Point mutations in an antibody Fv against a DUF1653 domain-containing protein

The target was a DUF1653 domain-containing protein from Spirochaetales: MTKDHFLYLIEIQKPLEFSYNGKIYNMTYDKKENGELVIVFGKLYEGKRYDSVGQLLNTAKIENHFFKDMLDII

The starting Fv, numbered sequentially along each chain, was: VH: EVQLVQSGAEVKKPGASVKVSCKASGYTFTDYPIHWVRQAPGQGLEWIGGISIEVDDTIYRRKFQGRVTMTADTSTSTVYMELSSLRSEDTAVYYCARVSYRGAEYWGQGTLVTVSS VL: DVQVTQSPSSLSASVGDRVTITCRSSQSLSPKNLLTTLSWYLHKPGKAPQLLIYEFSNRASGVPDRFSGSGSGTDFTLTISSLQPEDFATYYCMQGGFRSGTFGQGTKVEIK

In silico complex, binder last:
């Protein structure tokens, strides 16, 4: 998917699930104490909390690849 | 090259509806939302709403909720904005724009809609 | 609903002047939140608006480097370092994203 499509899915808080090398990854959502968006992303049941879309795109990795560089294969 | 070409000027009476078209070319039509923005005479720019074809989603500014409908025809790569129950204050130039995470880089030429008795 | 207020409403300037326009949002914005950001547009009568700055400080393609955006939180600034004849226009900040948009009321930059 394109980066624009991906950002749109986050804005509408649509959950995402996909497989990579036989492992299931998912993206779900939560809120900070102040009501701001938190993104929970990683292997199924092993998701890490990201405090912003920028943090997710700049730091999240799948098997040593930045997740932001893999959007075109999901 | 990316182009957005809008339908021609319209003259309408109060209480009527208007439907403005925006034909897209030069890119994959479904990849980007289209927003609509207007400018009434002597006024600033005003965001109306937007449509995402890819996720089949529409969003309208609350002021226009219930009077505006945005649709798309993927076979012609065309977005439509219909505004109903027209009033004189709806006289404006209406623009469509293609939106990405880089903002609205591509705009239609504008469509003048005049509402007069 | 988010409110966006520009200052000044108008200004007069000469070619070569440094021009500063401010924009205040009722909602605090973070550079790390890529879903709702602040952008700047130029608009001339009879023409479509032109994107100048996106995501707070990034120049759009083909925009001269005399245009710069800055700011964070609620307060944002567009700076034109040396005003050119083609820069006499109305400028708008806009806060929003894929599913939202609010323009400031505009700042008209006129020749002195």
């Amino acid at each position: 998917m394109t980066k624009d499509h991906f950002l749109y899915l986050i804005e509408i808080q649509k959950p995402l699930e996909f497989s990579y090398n036989g492992k299931i990854y998912n993206m779900t959502y939560d809120k900070k104490e102040n009501g701001e968006l938190v993104i929970v992303f990683g292997k199924l049941y092993e998701g890490k909390r990201y405090d912003s879309v920028g943090q997710l795109l700049n730091t999240a990795k799948i098997e040593n690849h930045f997740f932001k560089d893999m959007l075109d294969i999901i | 090259e990316v182009q957005l070409v809008q339908s021609g000027a319209e003259v309408k009476k109060p209480g009527a509806s208007v439907k403005v078209s925006c034909k897209a070319s030069g890119y994959t039509f479904t990849d980007y939302p289209i927003h609509w923005v207007r400018q009434a005479p002597g006024q600033g720019l005003e965001w109306i709403g937007g449509i995402s074809i890819e996720v089949d989603d529409t969003i309208y500014r609350r002021k226009f909720q219930g009077r505006v409908t945005m649709t798309a025809d993927t076979s012609t790569s065309t977005v439509y904005m219909e505004l109903s129950s027209l009033r004189s204050e709806d006289t404006a130039v209406y623009y469509c724009a293609r939106v990405s995470y880089r903002g609205a880089e591509y705009w239609g030429q504008g469509t003048l809609v005049t509402v007069s008795s | 609903d988010v409110q966006v207020t520009q200052s000044p409403s108008s200004l007069s300037a000469s070619v070569g002047d440094r021009v500063t326009i401010t924009c205040r949002s009722s909602q605090s914005l973070s550079p790390k939140n890529l879903l709702t950001t602040l952008s700047w547009y130029l608009h001339k009568p009879g023409k479509a608006p032109q994107l100048l700055i996106y995501e707070f400080s990034n120049r759009a393609s083909g925009v001269p480097d005399r245009f710069s955006g800055s700011g964070s939180g609620t307060d944002f600034t567009l700076t034109i370092s040396s005003l050119q004849p083609e820069d006499f226009a109305t400028y708008y900040c806009m806060q929003g994203g894929f599913r939202s948009g609010t323009f400031g009321q505009g700042t008209k930059v006129e020749i002195k």

All structures were computed and all effects derived by comparing predicted complexes; nothing was measured.

In the first trial, predicted binding by the light-chain F98->L variant surpassed that of the starting design. In CDR-L3, F98 had rested against target D4, L7 and Y8 and made a backbone hydrogen bond to target E11. Leucine kept the packing but not the hydrogen bond, so the contacts did not explain the gain, although a smaller hydrophobic side chain may have fitted the target helix more easily. This variant became the working design.

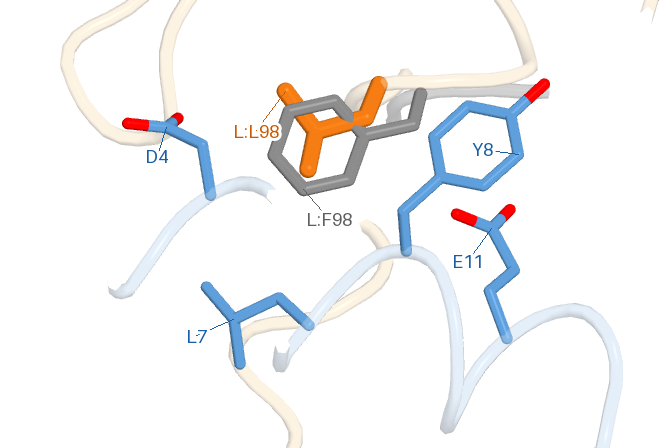
Light-chain F98->L with target D4, L7, Y8 and E11, showing the old side chain in gray, the new one in orange and target residues in blue. Each close-up shows one of several predicted models, with close polar atoms joined by dashes; the discussion ignores those that don't recur across predictions.

With heavy-chain S52->M in place, the binder was predicted to fall far short of the working design. The small CDR-H2 serine had lain against target Y8. The variant could not be placed reliably on the target, possibly because there was too little room for a long methionine beside that ring. Serine was retained.

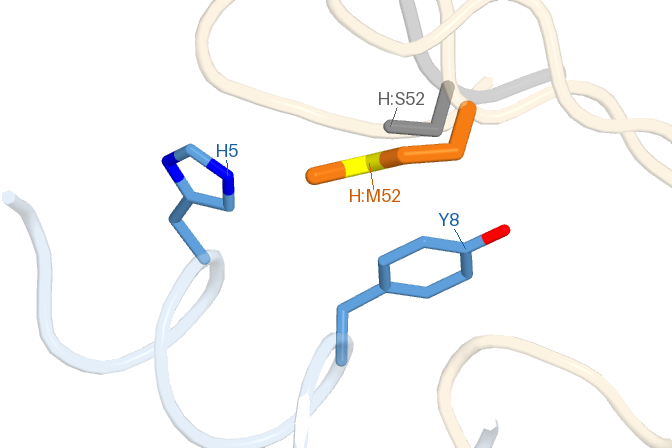
Heavy-chain S52->M with target H5 and Y8.

The binder was next changed by light-chain G97->S, and a large enhancement of predicted binding followed. Glycine at this CDR-L3 position had made no consistent contact with the target, whereas serine formed a hydrogen bond to target E11. A hydroxyl can satisfy a carboxylate while adding little bulk, which probably suited this site. The mutation was carried forward.

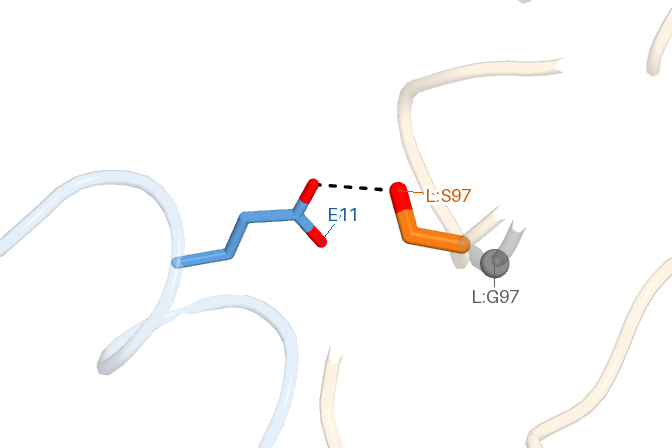
Light-chain G97->S with target E11.

The computed outcome of light-chain R99->N was a marked destabilization of the complex. In the working design, this CDR-L3 arginine hydrogen-bonded to target Y8 and lay along target Y8, E11 and I12. No dependable binding arrangement emerged with asparagine, which presumably lacked both the reach to span these residues and the positive charge to complement the glutamate. Arginine was kept.

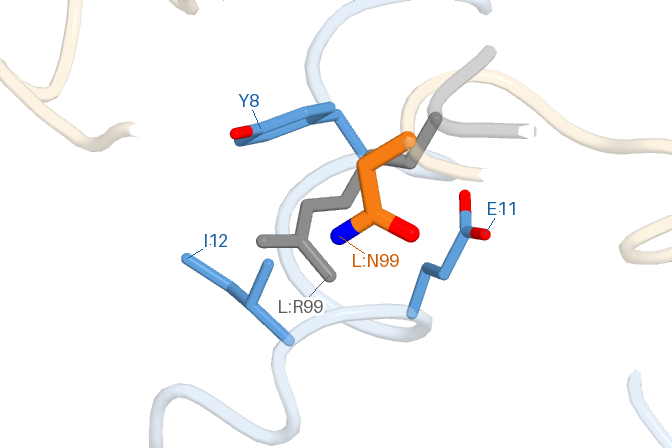
Light-chain R99->N with target Y8, E11 and I12.

The binder bearing heavy-chain Y101->D was predicted to underperform the working design. The CDR-H3 tyrosine had packed against target K3 and L7, with a backbone hydrogen bond to target D4. Aspartate kept that bond and formed a salt bridge with K3, but gave up L7 and pressed its negative charge close to D4. Heavy-chain Y32 also lost contact with target D4. Repulsion and lost packing likely outweighed the salt bridge, and the mutation was dropped.

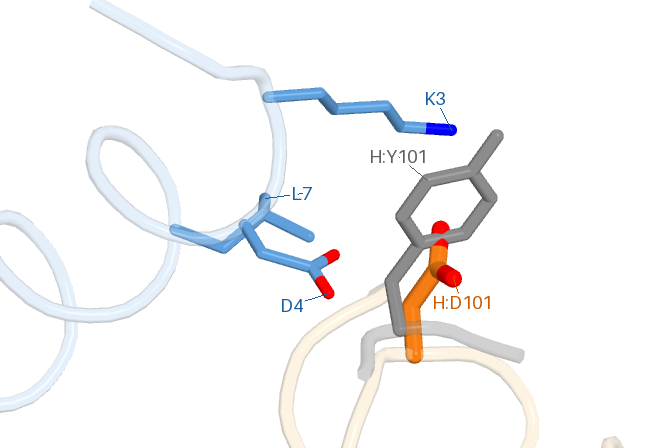
Heavy-chain Y101->D with target K3, D4 and L7.

Modelled binding by the light-chain L35->S variant trailed that of the working design by a wide margin. From CDR-L1, the leucine had covered a largely hydrophobic patch formed by target L7, I10, E11 and V53. The serine variant's position on the target was uncertain, but a short polar side chain would be expected to leave that patch poorly filled. Leucine stayed.

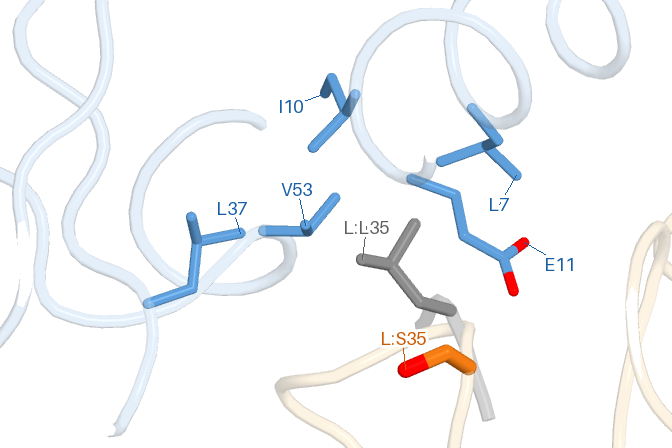
Light-chain L35->S, superimposed on the earlier design's pose, with target L7, I10, E11, L37 and V53.

With light-chain T36->K in place, the binder appeared in the predictions to match the working design. The CDR-L1 threonine had no persistent contact with the target, and lysine only grazed target E11, forming no salt bridge despite its opposite charge. Light-chain K32 gained a backbone hydrogen bond to target S52 without evident benefit. The mutation was not adopted.

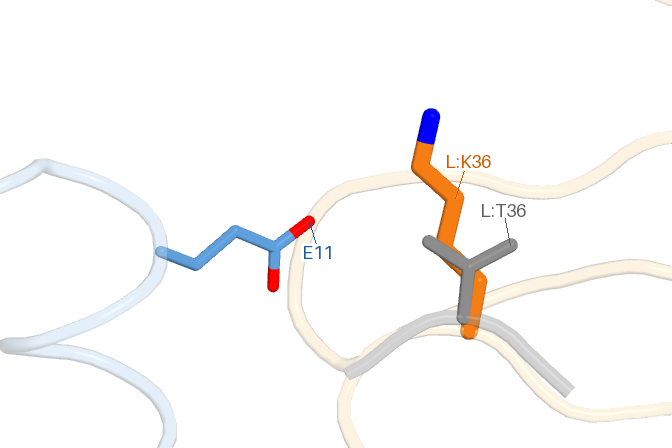
Light-chain T36->K with target E11.

The next trial introduced heavy-chain V55->Y, and predicted binding improved. In CDR-H2, valine had touched target Y8 and L9. Tyrosine kept both, extended to target H5, I12 and K14, and hydrogen-bonded to the H5 backbone. Heavy-chain T30 gained a backbone hydrogen bond to target H5, while heavy-chain E54 lost its hydrogen bond to that residue and light-chain L35 lost contact with target E11. The ring's broader coverage of the helix probably outweighed these losses, and the mutation joined the working design.

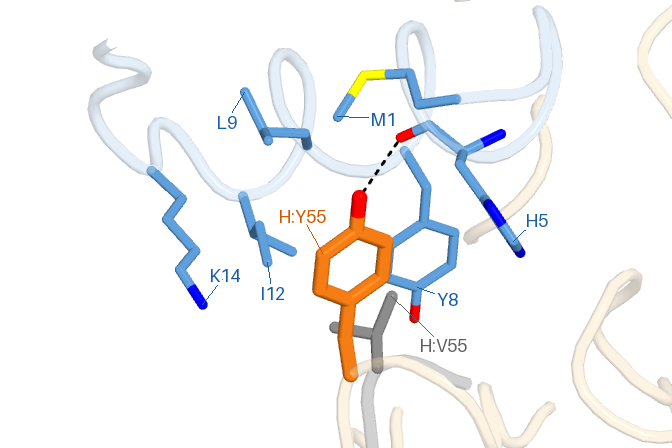
Heavy-chain V55->Y with target M1, H5, Y8, L9, I12 and K14.

Heavy-chain T30->E left the computed stability of the complex essentially unchanged. The CDR-H1 threonine had made a backbone hydrogen bond to target H5, whereas glutamate only brushed that residue. This suggested that the bond contributed little. The working design kept threonine.

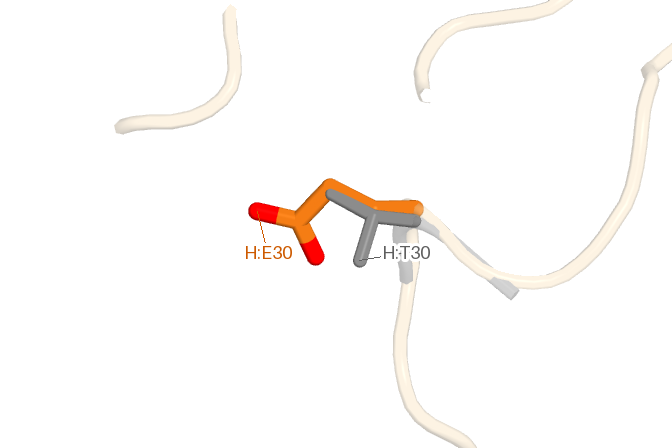
Heavy-chain T30->E, with no target residue near enough to be drawn.

The binder bearing light-chain S97->R performed far worse than the working design in the predictions. Arginine lost the serine's hydrogen bond to target E11 and made only a glancing contact with target L7. Heavy-chain Y101 came away from L7, although light-chain L35 regained contact with E11. A positive charge might have suited the glutamate, but the side chain seemed too large to pair with it from this position. Serine was retained.

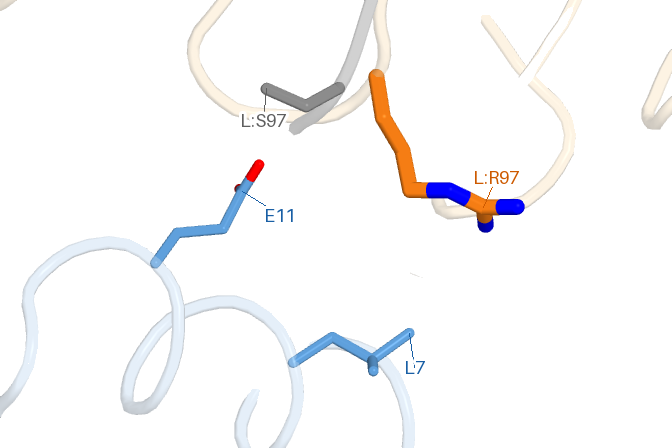
Light-chain S97->R with target L7 and E11.

Predicted binding by the light-chain L35->Y variant fell far below that of the working design. Leucine had contacted target L7, I10 and V53. Tyrosine kept L7 and V53 and reached target L57, but lost I10, and neighboring light-chain L34 parted from V53. The patch apparently suited a compact aliphatic side chain better than a long, flat ring, and the mutation was discarded.

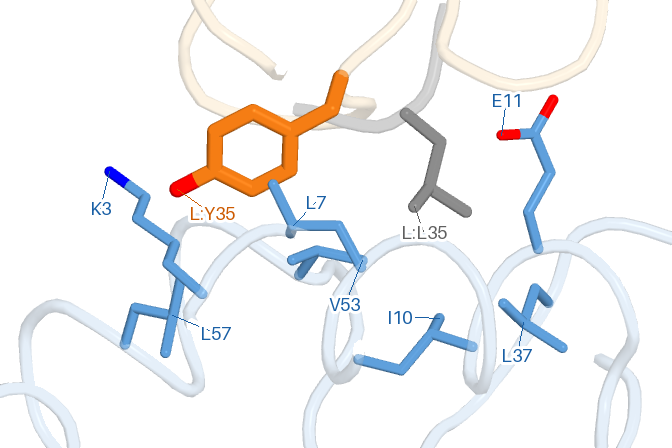
Light-chain L35->Y with target K3, L7, I10, E11, L37, V53 and L57.

With light-chain K32->Q in place, the Fv was expected to bind about as well as the working design. The main chain of this CDR-L1 residue hydrogen-bonded to that of target G54 both before and after the mutation, which plausibly explained the tolerance. An added backbone hydrogen bond to target S52 brought no clear advantage, and lysine stayed.

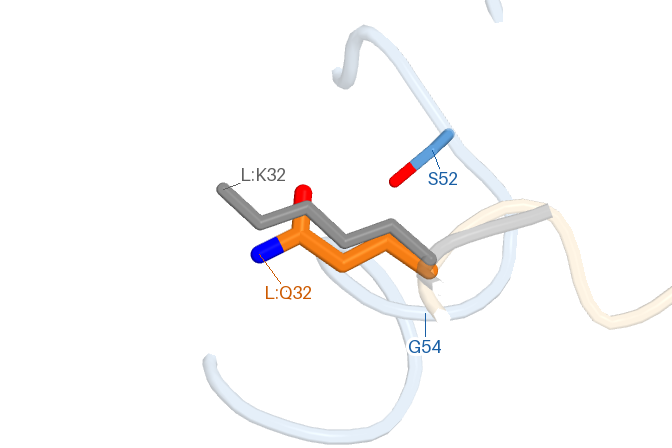
Light-chain K32->Q with target S52 and G54.

The binder was then changed by light-chain S97->Y, and a severe impairment of modelled binding followed. Tyrosine exchanged the hydrogen bond to target E11 for one to target D4 and settled against target L7. Heavy-chain Y101 shifted its packing from target K3 and L7 to D4, heavy-chain Y32 lost D4, and light-chain L34 gained L7. The bulky ring appeared to make its contacts at its neighbors' expense, and it was not kept.

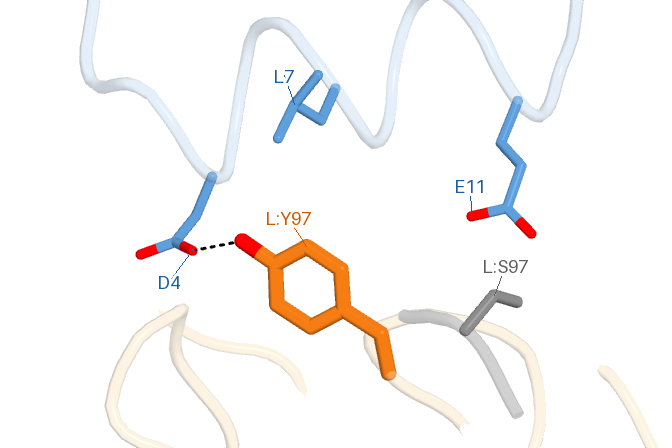
Light-chain S97->Y with target D4, L7 and E11.

The predicted outcome of light-chain K32->H was a complex about as stable as that of the working design. Histidine preserved the main-chain hydrogen bond with target G54 and, like glutamine, added a backbone hydrogen bond to target S52. The similar behavior of these different side chains implied that the position acted mainly through its backbone. The working design was unchanged.

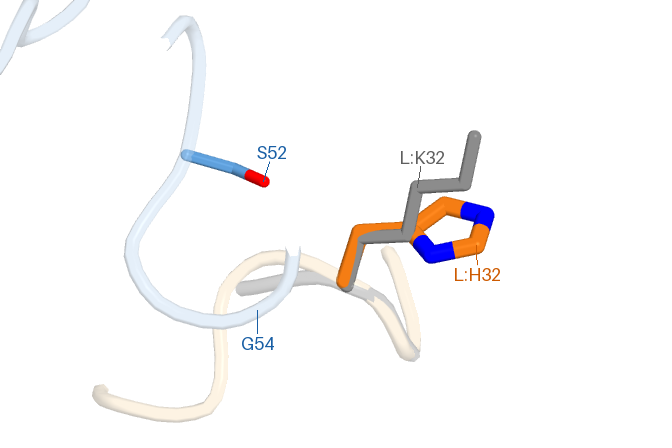
Light-chain K32->H with target S52 and G54.

The binder bearing light-chain S97->K was computed to underperform the working design by a large margin. No trustworthy model of the complex was obtained, so the fate of the hydrogen bond to target E11 could not be read. Together with the arginine and tyrosine variants, the result pointed to a size limit that a complementary charge could not overcome. Serine again stayed.

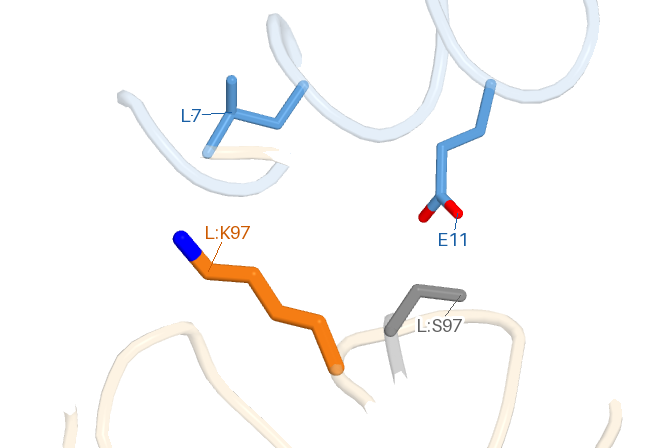
Light-chain S97->K with target L7 and E11.

Predicted binding by the light-chain L98->I variant lagged far behind that of the working design. Leucine had packed against target D4, L7 and Y8, but isoleucine reached only Y8. Heavy-chain P33 lost contact with target Y8, and heavy-chain T30 lost its hydrogen bond to target H5. Heavy-chain Y55 traded its bond to the H5 backbone for another to the same residue. New packing of heavy-chain Y101 on target D4 and light-chain L35 on target E11 did not compensate. Branching next to the backbone probably fitted the helix poorly, and leucine was retained.

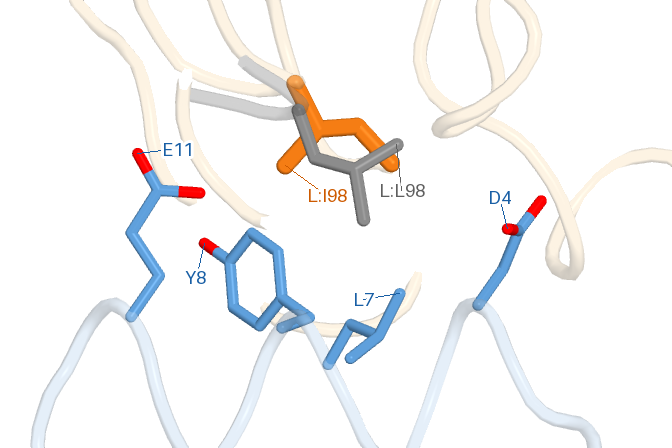
Light-chain L98->I with target D4, L7, Y8 and E11.

The best design overall carried light-chain F98->L + light-chain G97->S + heavy-chain V55->Y. Its interface was modelled with confidence, and it was predicted to bind far better than the starting Fv.

Its sequence was: VH: EVQLVQSGAEVKKPGASVKVSCKASGYTFTDYPIHWVRQAPGQGLEWIGGISIEYDDTIYRRKFQGRVTMTADTSTSTVYMELSSLRSEDTAVYYCARVSYRGAEYWGQGTLVTVSS VL: DVQVTQSPSSLSASVGDRVTITCRSSQSLSPKNLLTTLSWYLHKPGKAPQLLIYEFSNRASGVPDRFSGSGSGTDFTLTISSLQPEDFATYYCMQGSLRSGTFGQGTKVEIK

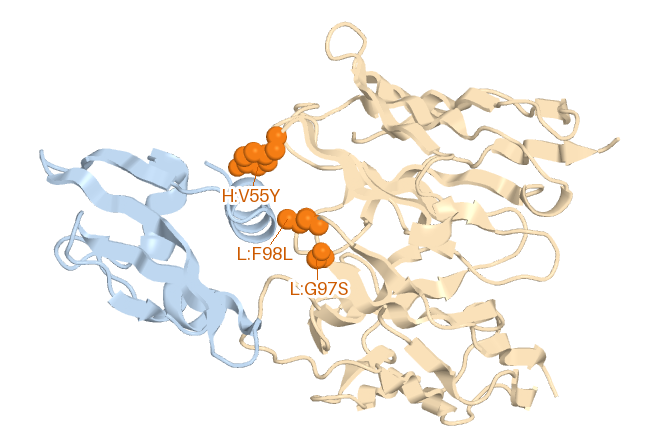
The whole final complex, with the target in pale blue, the binder in pale orange and the side chains that differ from the start as orange spheres.

Taken together, the predictions favored a binder that closely covered the target's helical face from K3 to I12, along with the adjacent patch at V53. In the light chain, they favored a small hydrogen-bond donor, serine, at position 97 facing target E11, and leucine at 98 against target D4, L7 and Y8. They also favored a long, positive arginine at 99 across target Y8, E11 and I12, and leucine at 35 on target L7, I10 and V53. In the heavy chain, they favored a small serine at 52 beside target Y8, which heavy-chain P33 and D57 also contacted. Tyrosine was preferred at heavy-chain 55, spanning target H5 to K14, and at heavy-chain 101, over target K3 and L7.

The predictions disfavored bulk at light-chain 97 and heavy-chain 52, short polar residues at light-chain 35 and 99, and a negative charge at heavy-chain 101 beside target D4. Shape appeared to matter as well as hydrophobicity, since leucine outranked phenylalanine and isoleucine at light-chain 98 and tyrosine at light-chain 35. Light-chain 32 and 36 and heavy-chain 30 tolerated the mutations tried but offered no predicted gain.